# Tuning a minibinder against a DNA glycosylase family protein

The target was a DNA-3-methyladenine glycosylase 2 family protein from Jiangella.

Target sequence: MRPNLERIPGGGDALAEQVLRDLPAVVDDAALARLGRPAVLALGRYSARLVVVALRTRSARLLRDALTAAAVSEQLGMVDPRDTMVGLAPHLHVARELGLDAPRLFAEVAGRLPAGDVATLLRTFGARTDVRLPGFGWRIVDTPDGPDLAPA

Starting minibinder, 73 residues: MTLQEILEEARKSKDFRKARATLFNVFLELLKKYEKDPGDEEVYKAGVETMNVIFEVTDAQVNDFYDKRLRRQ

The site was mostly helical. The target offered a nonpolar surface around Val52, Leu55 and Pro90, along with charged residues such as Arg45, Asp83 and Glu97, and the binder met it mainly with its second and third helices.

All structures and effects on binding described here were computed, and none was measured in an experiment. Each step was compared with the reference, the best design so far, and its changes were kept only if it came out ahead.

## Step 1: Tyr34Met

Binder Tyr34, in helix 2, only grazed target Arg56. Methionine came out level in the prediction. It brushed target Val52 and Leu55 instead, apparently trading one marginal interaction for another.

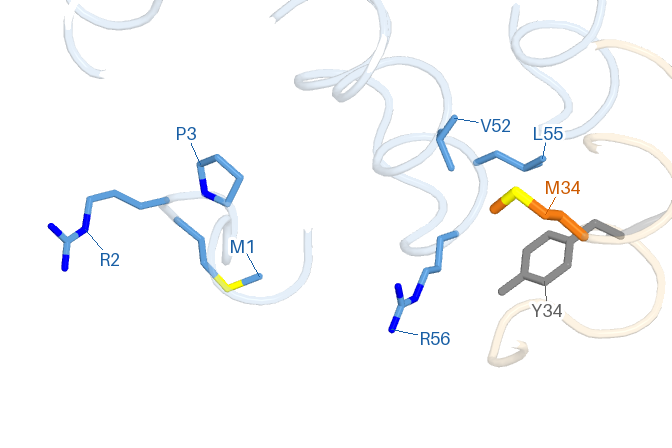
Tyr34Met near target Val52, Leu55 and Arg56, with the old side chain gray, the new one orange and the target's residues blue. Only one of the repeated predictions is pictured each time, with dashes for its possible hydrogen bonds; some don't hold up in repeat predictions, and the text doesn't count them.

## Step 2: Thr50Val

Binder Thr50, in helix 3, had no lasting contact with the target. Valine was expected to make no difference. It too stayed clear, which probably explained the tie.

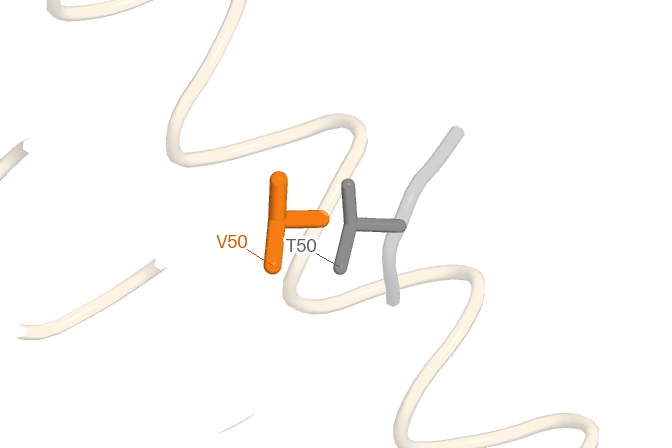
Thr50Val, with no target residue close enough to draw.

## Step 3: Leu28Ala

In helix 2, binder Leu28 rested against target His93. Shortening it to alanine was expected to hurt. The variant could not be placed reliably on the target, but a methyl group plausibly fell short of the histidine ring.

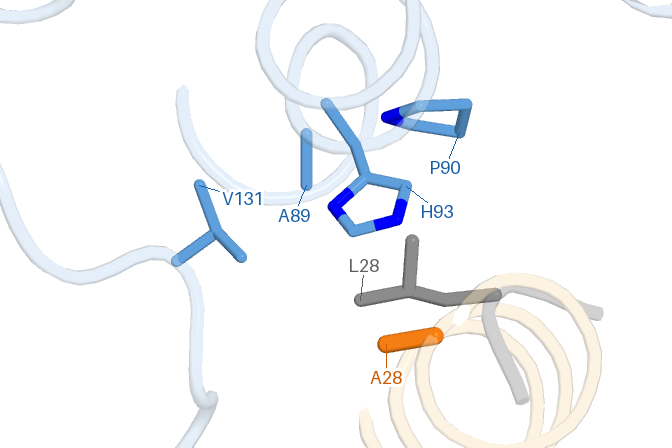
Leu28Ala beside target Ala89, Pro90 and His93.

## Step 4: Glu29Arg

Binder Glu29 lay against target Phe136 and Ile140. Reversing its charge left predicted binding about the same. Arginine kept those nonpolar neighbors, suggesting that charge mattered little here.

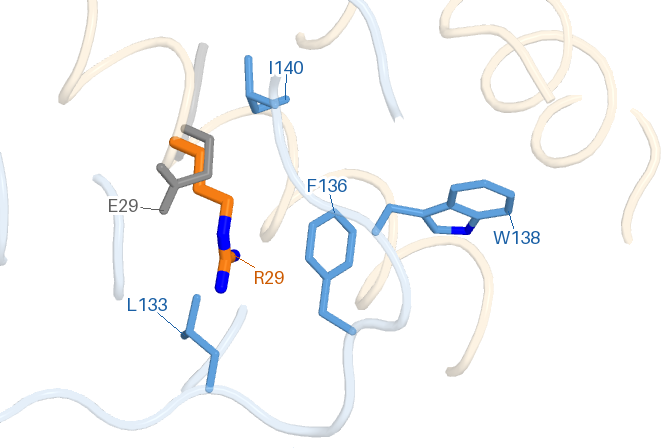
Glu29Arg near target Phe136, Trp138 and Ile140.

## Step 5: Leu30Ile/Phe55Tyr

Binder Leu30, in helix 2, touched target Ile140, while binder Phe55, in helix 3, leaned on target Arg45. The pair tied with the reference in the prediction. Both contacts survived and the tyrosine added a hydrogen bond to the Arg45 backbone, while binder Val26 left target Phe136. The extra bond brought no evident net gain.

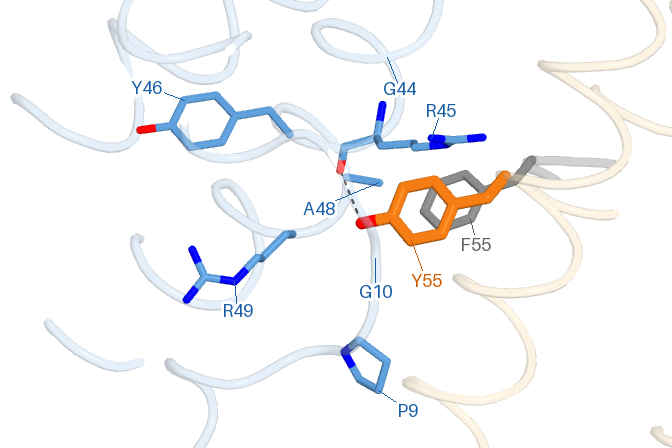
Phe55Tyr near target Gly44, Arg45 and Ala48.

## Step 6: Glu35Arg

Binder Glu35, in helix 2, hydrogen-bonded to target His93 but also sat against target Glu97, another negative charge. The arginine variant was expected to be a stronger binder and became the reference.

Arginine gave up the hydrogen bond and lay against Glu97, so relief of charge repulsion was the likely benefit. Elsewhere, binder Met1, Phe27 and Val48 gained contact with target Trp138, Val94 and Val52, respectively.

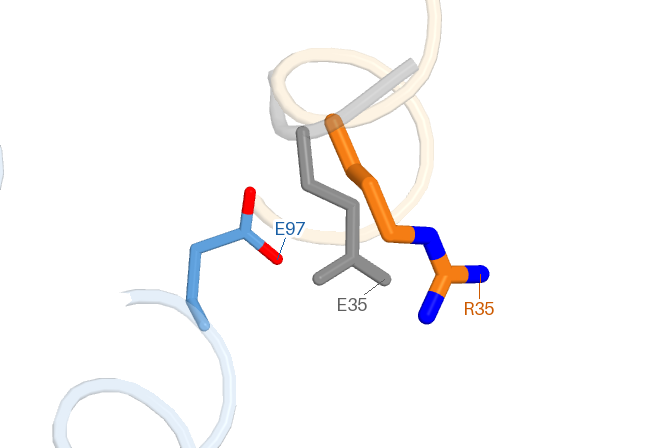
Glu35Arg beside target Glu97, with the old binder laid onto the new pose.

## Step 7: Lys32Glu/Val48Asp

In the reference, binder Lys32 had no steady partner, and binder Val48, in helix 3, touched target Val52. Together the acids were expected neither to help nor to hurt. The glutamate stayed free and the aspartate still met Val52, while a few contacts shifted elsewhere. The contacts did not explain why a charge was tolerated beside valine.

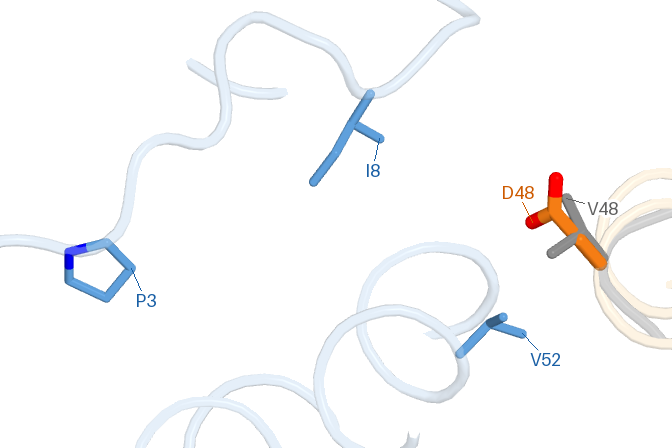
Val48Asp near target Pro3, Ile8 and Val52.

## Step 8: Arg35Lys/Val43Leu

Binder Arg35 lay against target Glu97, and binder Val43, in helix 3, against target Pro147. This variant came out behind in the prediction. Both replacements kept the same partners. Lysine's shorter reach or leucine's bulk might have been responsible, but neither was tried alone.

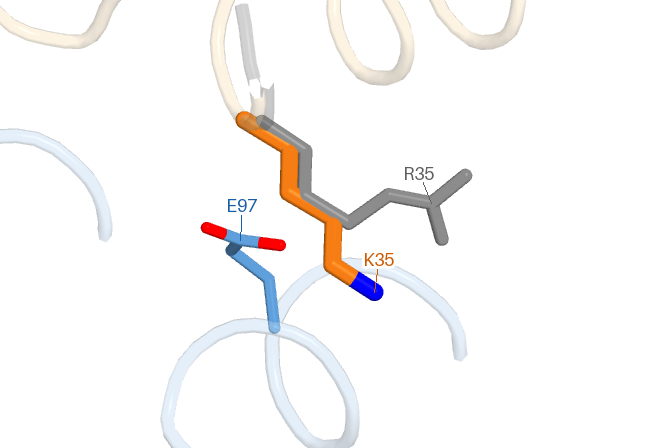
Arg35Lys beside target Glu97.

## Step 9: Arg17Lys

Binder Arg17, in helix 2, formed salt bridges with target Asp80 and Asp83, close to target Arg82. Lysine was expected to give a weaker binder. No dependable model of the complex emerged, though the result suggested that a positive charge alone could not stand in for arginine's broad, hydrogen-bonding tip.

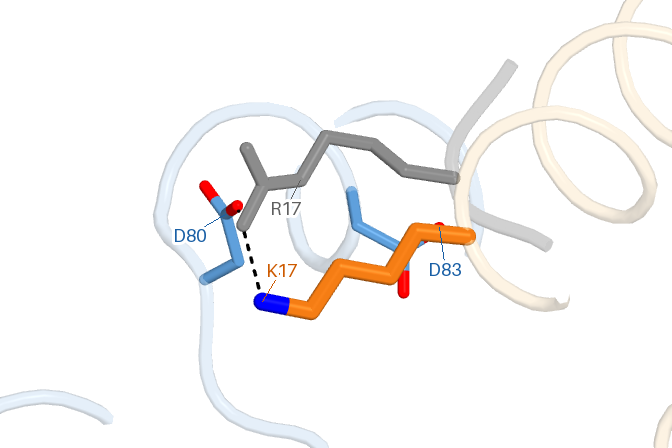
Arg17Lys near target Asp80 and Asp83.

## Step 10: Arg17Asn/Ala21Leu

Binder Arg17 bridged those same aspartates, while binder Ala21, a turn along, hardly reached target Val86 and Leu133. The prediction was a draw. Asparagine touched target Asp83 without salt bridges, and leucine settled against Val86 and Leu133. The added nonpolar contact may have offset the lost bridges, or asparagine may simply have fitted better than lysine.

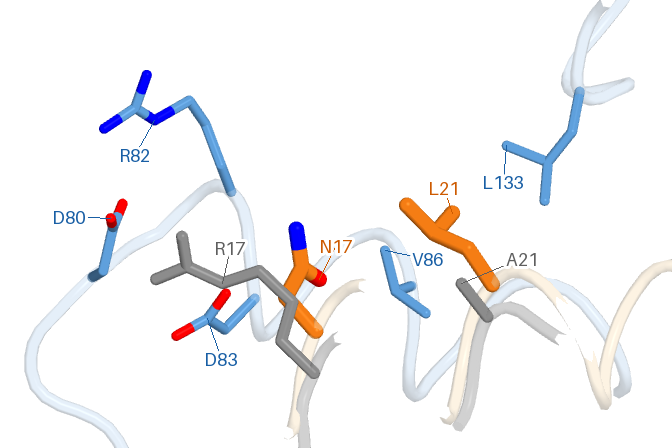
Arg17Asn/Ala21Leu near target Asp80, Asp83, Val86 and Leu133.

## Step 11: Met51Arg

From helix 3, binder Met51 nestled among target Ala48, Val51, Val52 and Pro90. Arginine was expected to hurt badly. The variant had no reliable binding position, probably because this nonpolar patch offered nothing to compensate a buried charge.

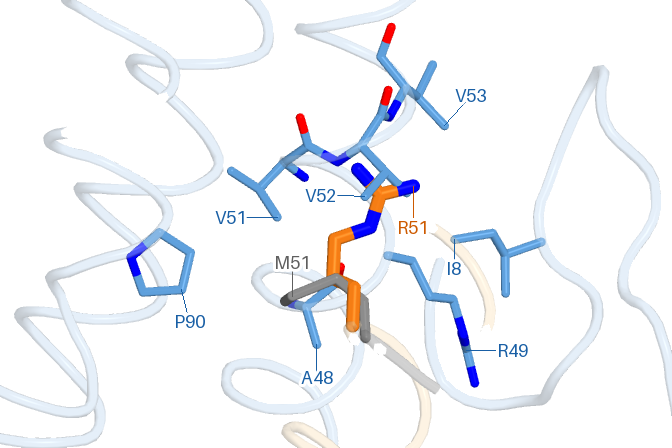
Met51Arg laid onto the earlier design's pose, near target Ala48, Val51, Val52 and Pro90.

## Step 12: Asp59Ala

Binder Asp59, in helix 3, touched target Leu41 and formed a salt bridge with target Arg45. Alanine came out far ahead in the prediction and joined Glu35Arg in the reference.

The alanine only skimmed Leu41, but binder Phe55 now rested on that leucine. Holding a carboxylate against a nonpolar side chain, partly away from water, may have cost more than the salt bridge returned.

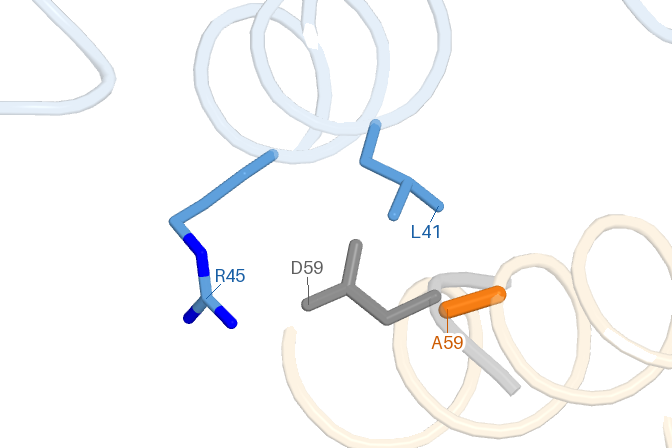
Asp59Ala beside target Leu41 and Arg45.

## Step 13: Arg20Met/Phe27Met

In helix 2, binder Arg20 made a salt bridge with target Asp83 and touched target Val86, while binder Phe27 covered target Val52, Pro90 and Val94. The variant was expected to be a much weaker binder. Its placement was uncertain, and losing the charge pair, the aromatic ring or both could have caused the drop.

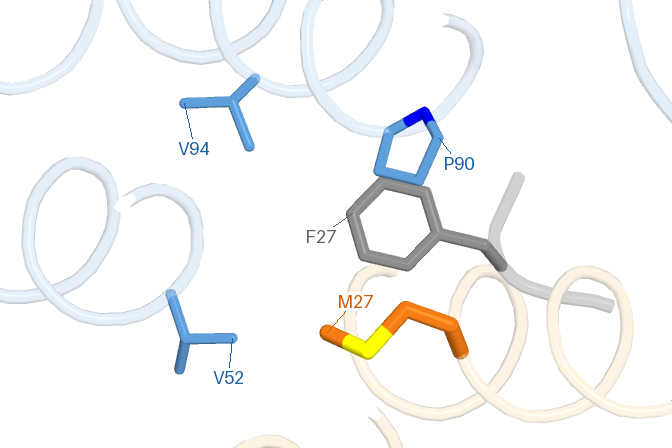
Phe27Met near target Val52, Pro90 and Val94.

## Step 14: Leu30Phe

Binder Leu30 contacted target Ile140 and Pro147. Phenylalanine left expected binding essentially unchanged. It met target Leu55 instead, while binder Phe27 lost target Val52, so gains and losses may have balanced.

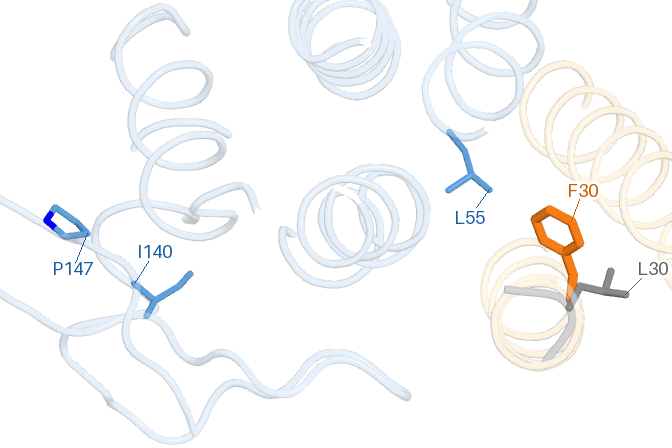
Leu30Phe near target Leu55, Ile140 and Pro147.

## Step 15: Asn25Met

Binder Asn25, in helix 2, sat against target Phe136. The prediction put methionine on a par with it. The new side chain just brushed target Trp138 and Ile140, and binder Arg17 nestled against target Asp83. Position 25 seemed to contribute little either way.

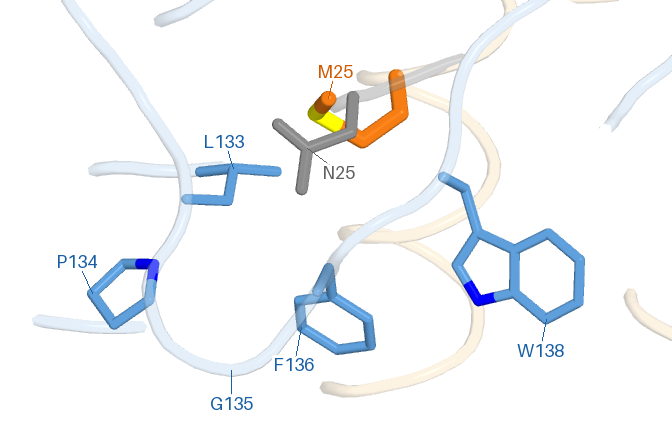
Asn25Met near target Leu133, Phe136 and Trp138.

## Step 16: Tyr44Leu

Binder Tyr44, in helix 3, lay across target Val52 and Arg56 and hydrogen-bonded to the Val52 backbone. Leucine came out far behind in the prediction.

It retained only the Arg56 contact. Binder Phe27 also lost target Val52, although binder Phe65 gained target Met78. Leucine probably lacked the reach of the ring, and it had no hydroxyl to offer the backbone.

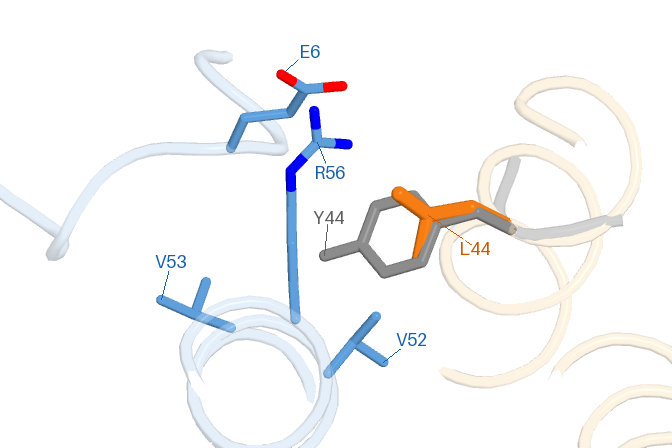
Tyr44Leu beside target Val52, Val53 and Arg56.

## Step 17: Gly47Leu/Ile54Phe

In helix 3, binder Gly47 scarcely met target Val52, and binder Ile54 had no consistent partner. Enlarging both was expected to help, and both changes were kept.

The leucine only grazed target Val52 and Leu55, while the phenylalanine lay over target Gly87 and Pro90. Glycine leaves its backbone exposed, so a flat ring plausibly suited that spot, but neither change was tried alone. Binder Phe27 lost target Val52 and binder Tyr44 lost its hydrogen bond, suggesting that this bond was dispensable.

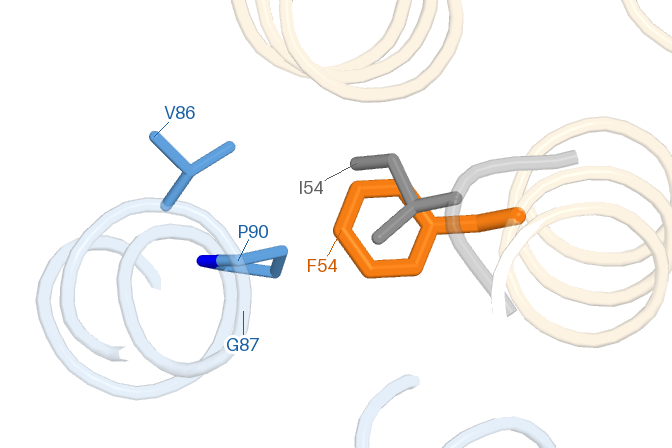
Ile54Phe near target Val86, Gly87 and Pro90.

## The resulting design

The best design carried Glu35Arg/Gly47Leu/Ile54Phe/Asp59Ala. It was expected to be a far stronger binder than the start, and its interface was modeled with confidence.

Final sequence: MTLQEILEEARKSKDFRKARATLFNVFLELLKKYRKDPGDEEVYKALVETMNVFFEVTAAQVNDFYDKRLRRQ

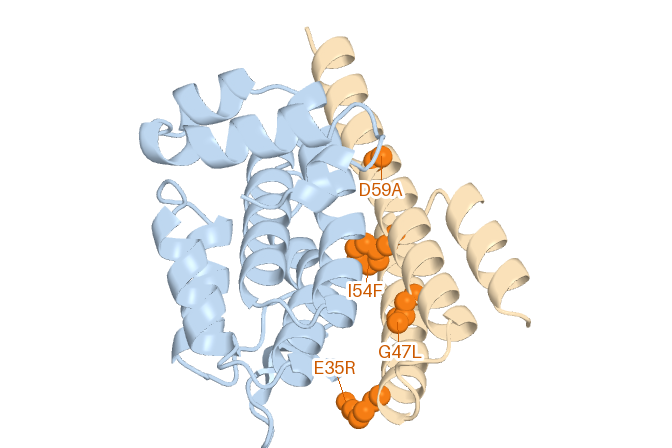
The whole final complex, with the target pale blue, the binder pale orange and the side chains that differ from the start as orange spheres.

## What this target wanted from a binder

The predictions favored a large nonpolar center. Binder Met51 covered target Ala48, Val51, Val52 and Pro90, while binder Phe24, Phe27 and Leu28 lined the target helix bearing Pro90 and His93. Binder position 44 favored tyrosine against target Val52 and Arg56, and binder Leu47 and Phe54 were favored as a pair.

Around that center, the models favored arginines facing acids: binder Arg17 at target Asp80 and Asp83, binder Arg20 at target Glu74 and Asp83, and binder Arg35 at target Glu97, a salt bridge in the final model. At binder position 59, beside target Leu41, a small neutral side chain was much preferred to aspartate.

In the binder, the predictions argued against a charge at 51, leucine at 44, alanine at 28, lysine at 17 and acids at 35 or 59, as well as the pairs Arg20Met/Phe27Met and Arg35Lys/Val43Leu. Binder positions 25, 29, 30, 34 and 50 tolerated the replacements tried.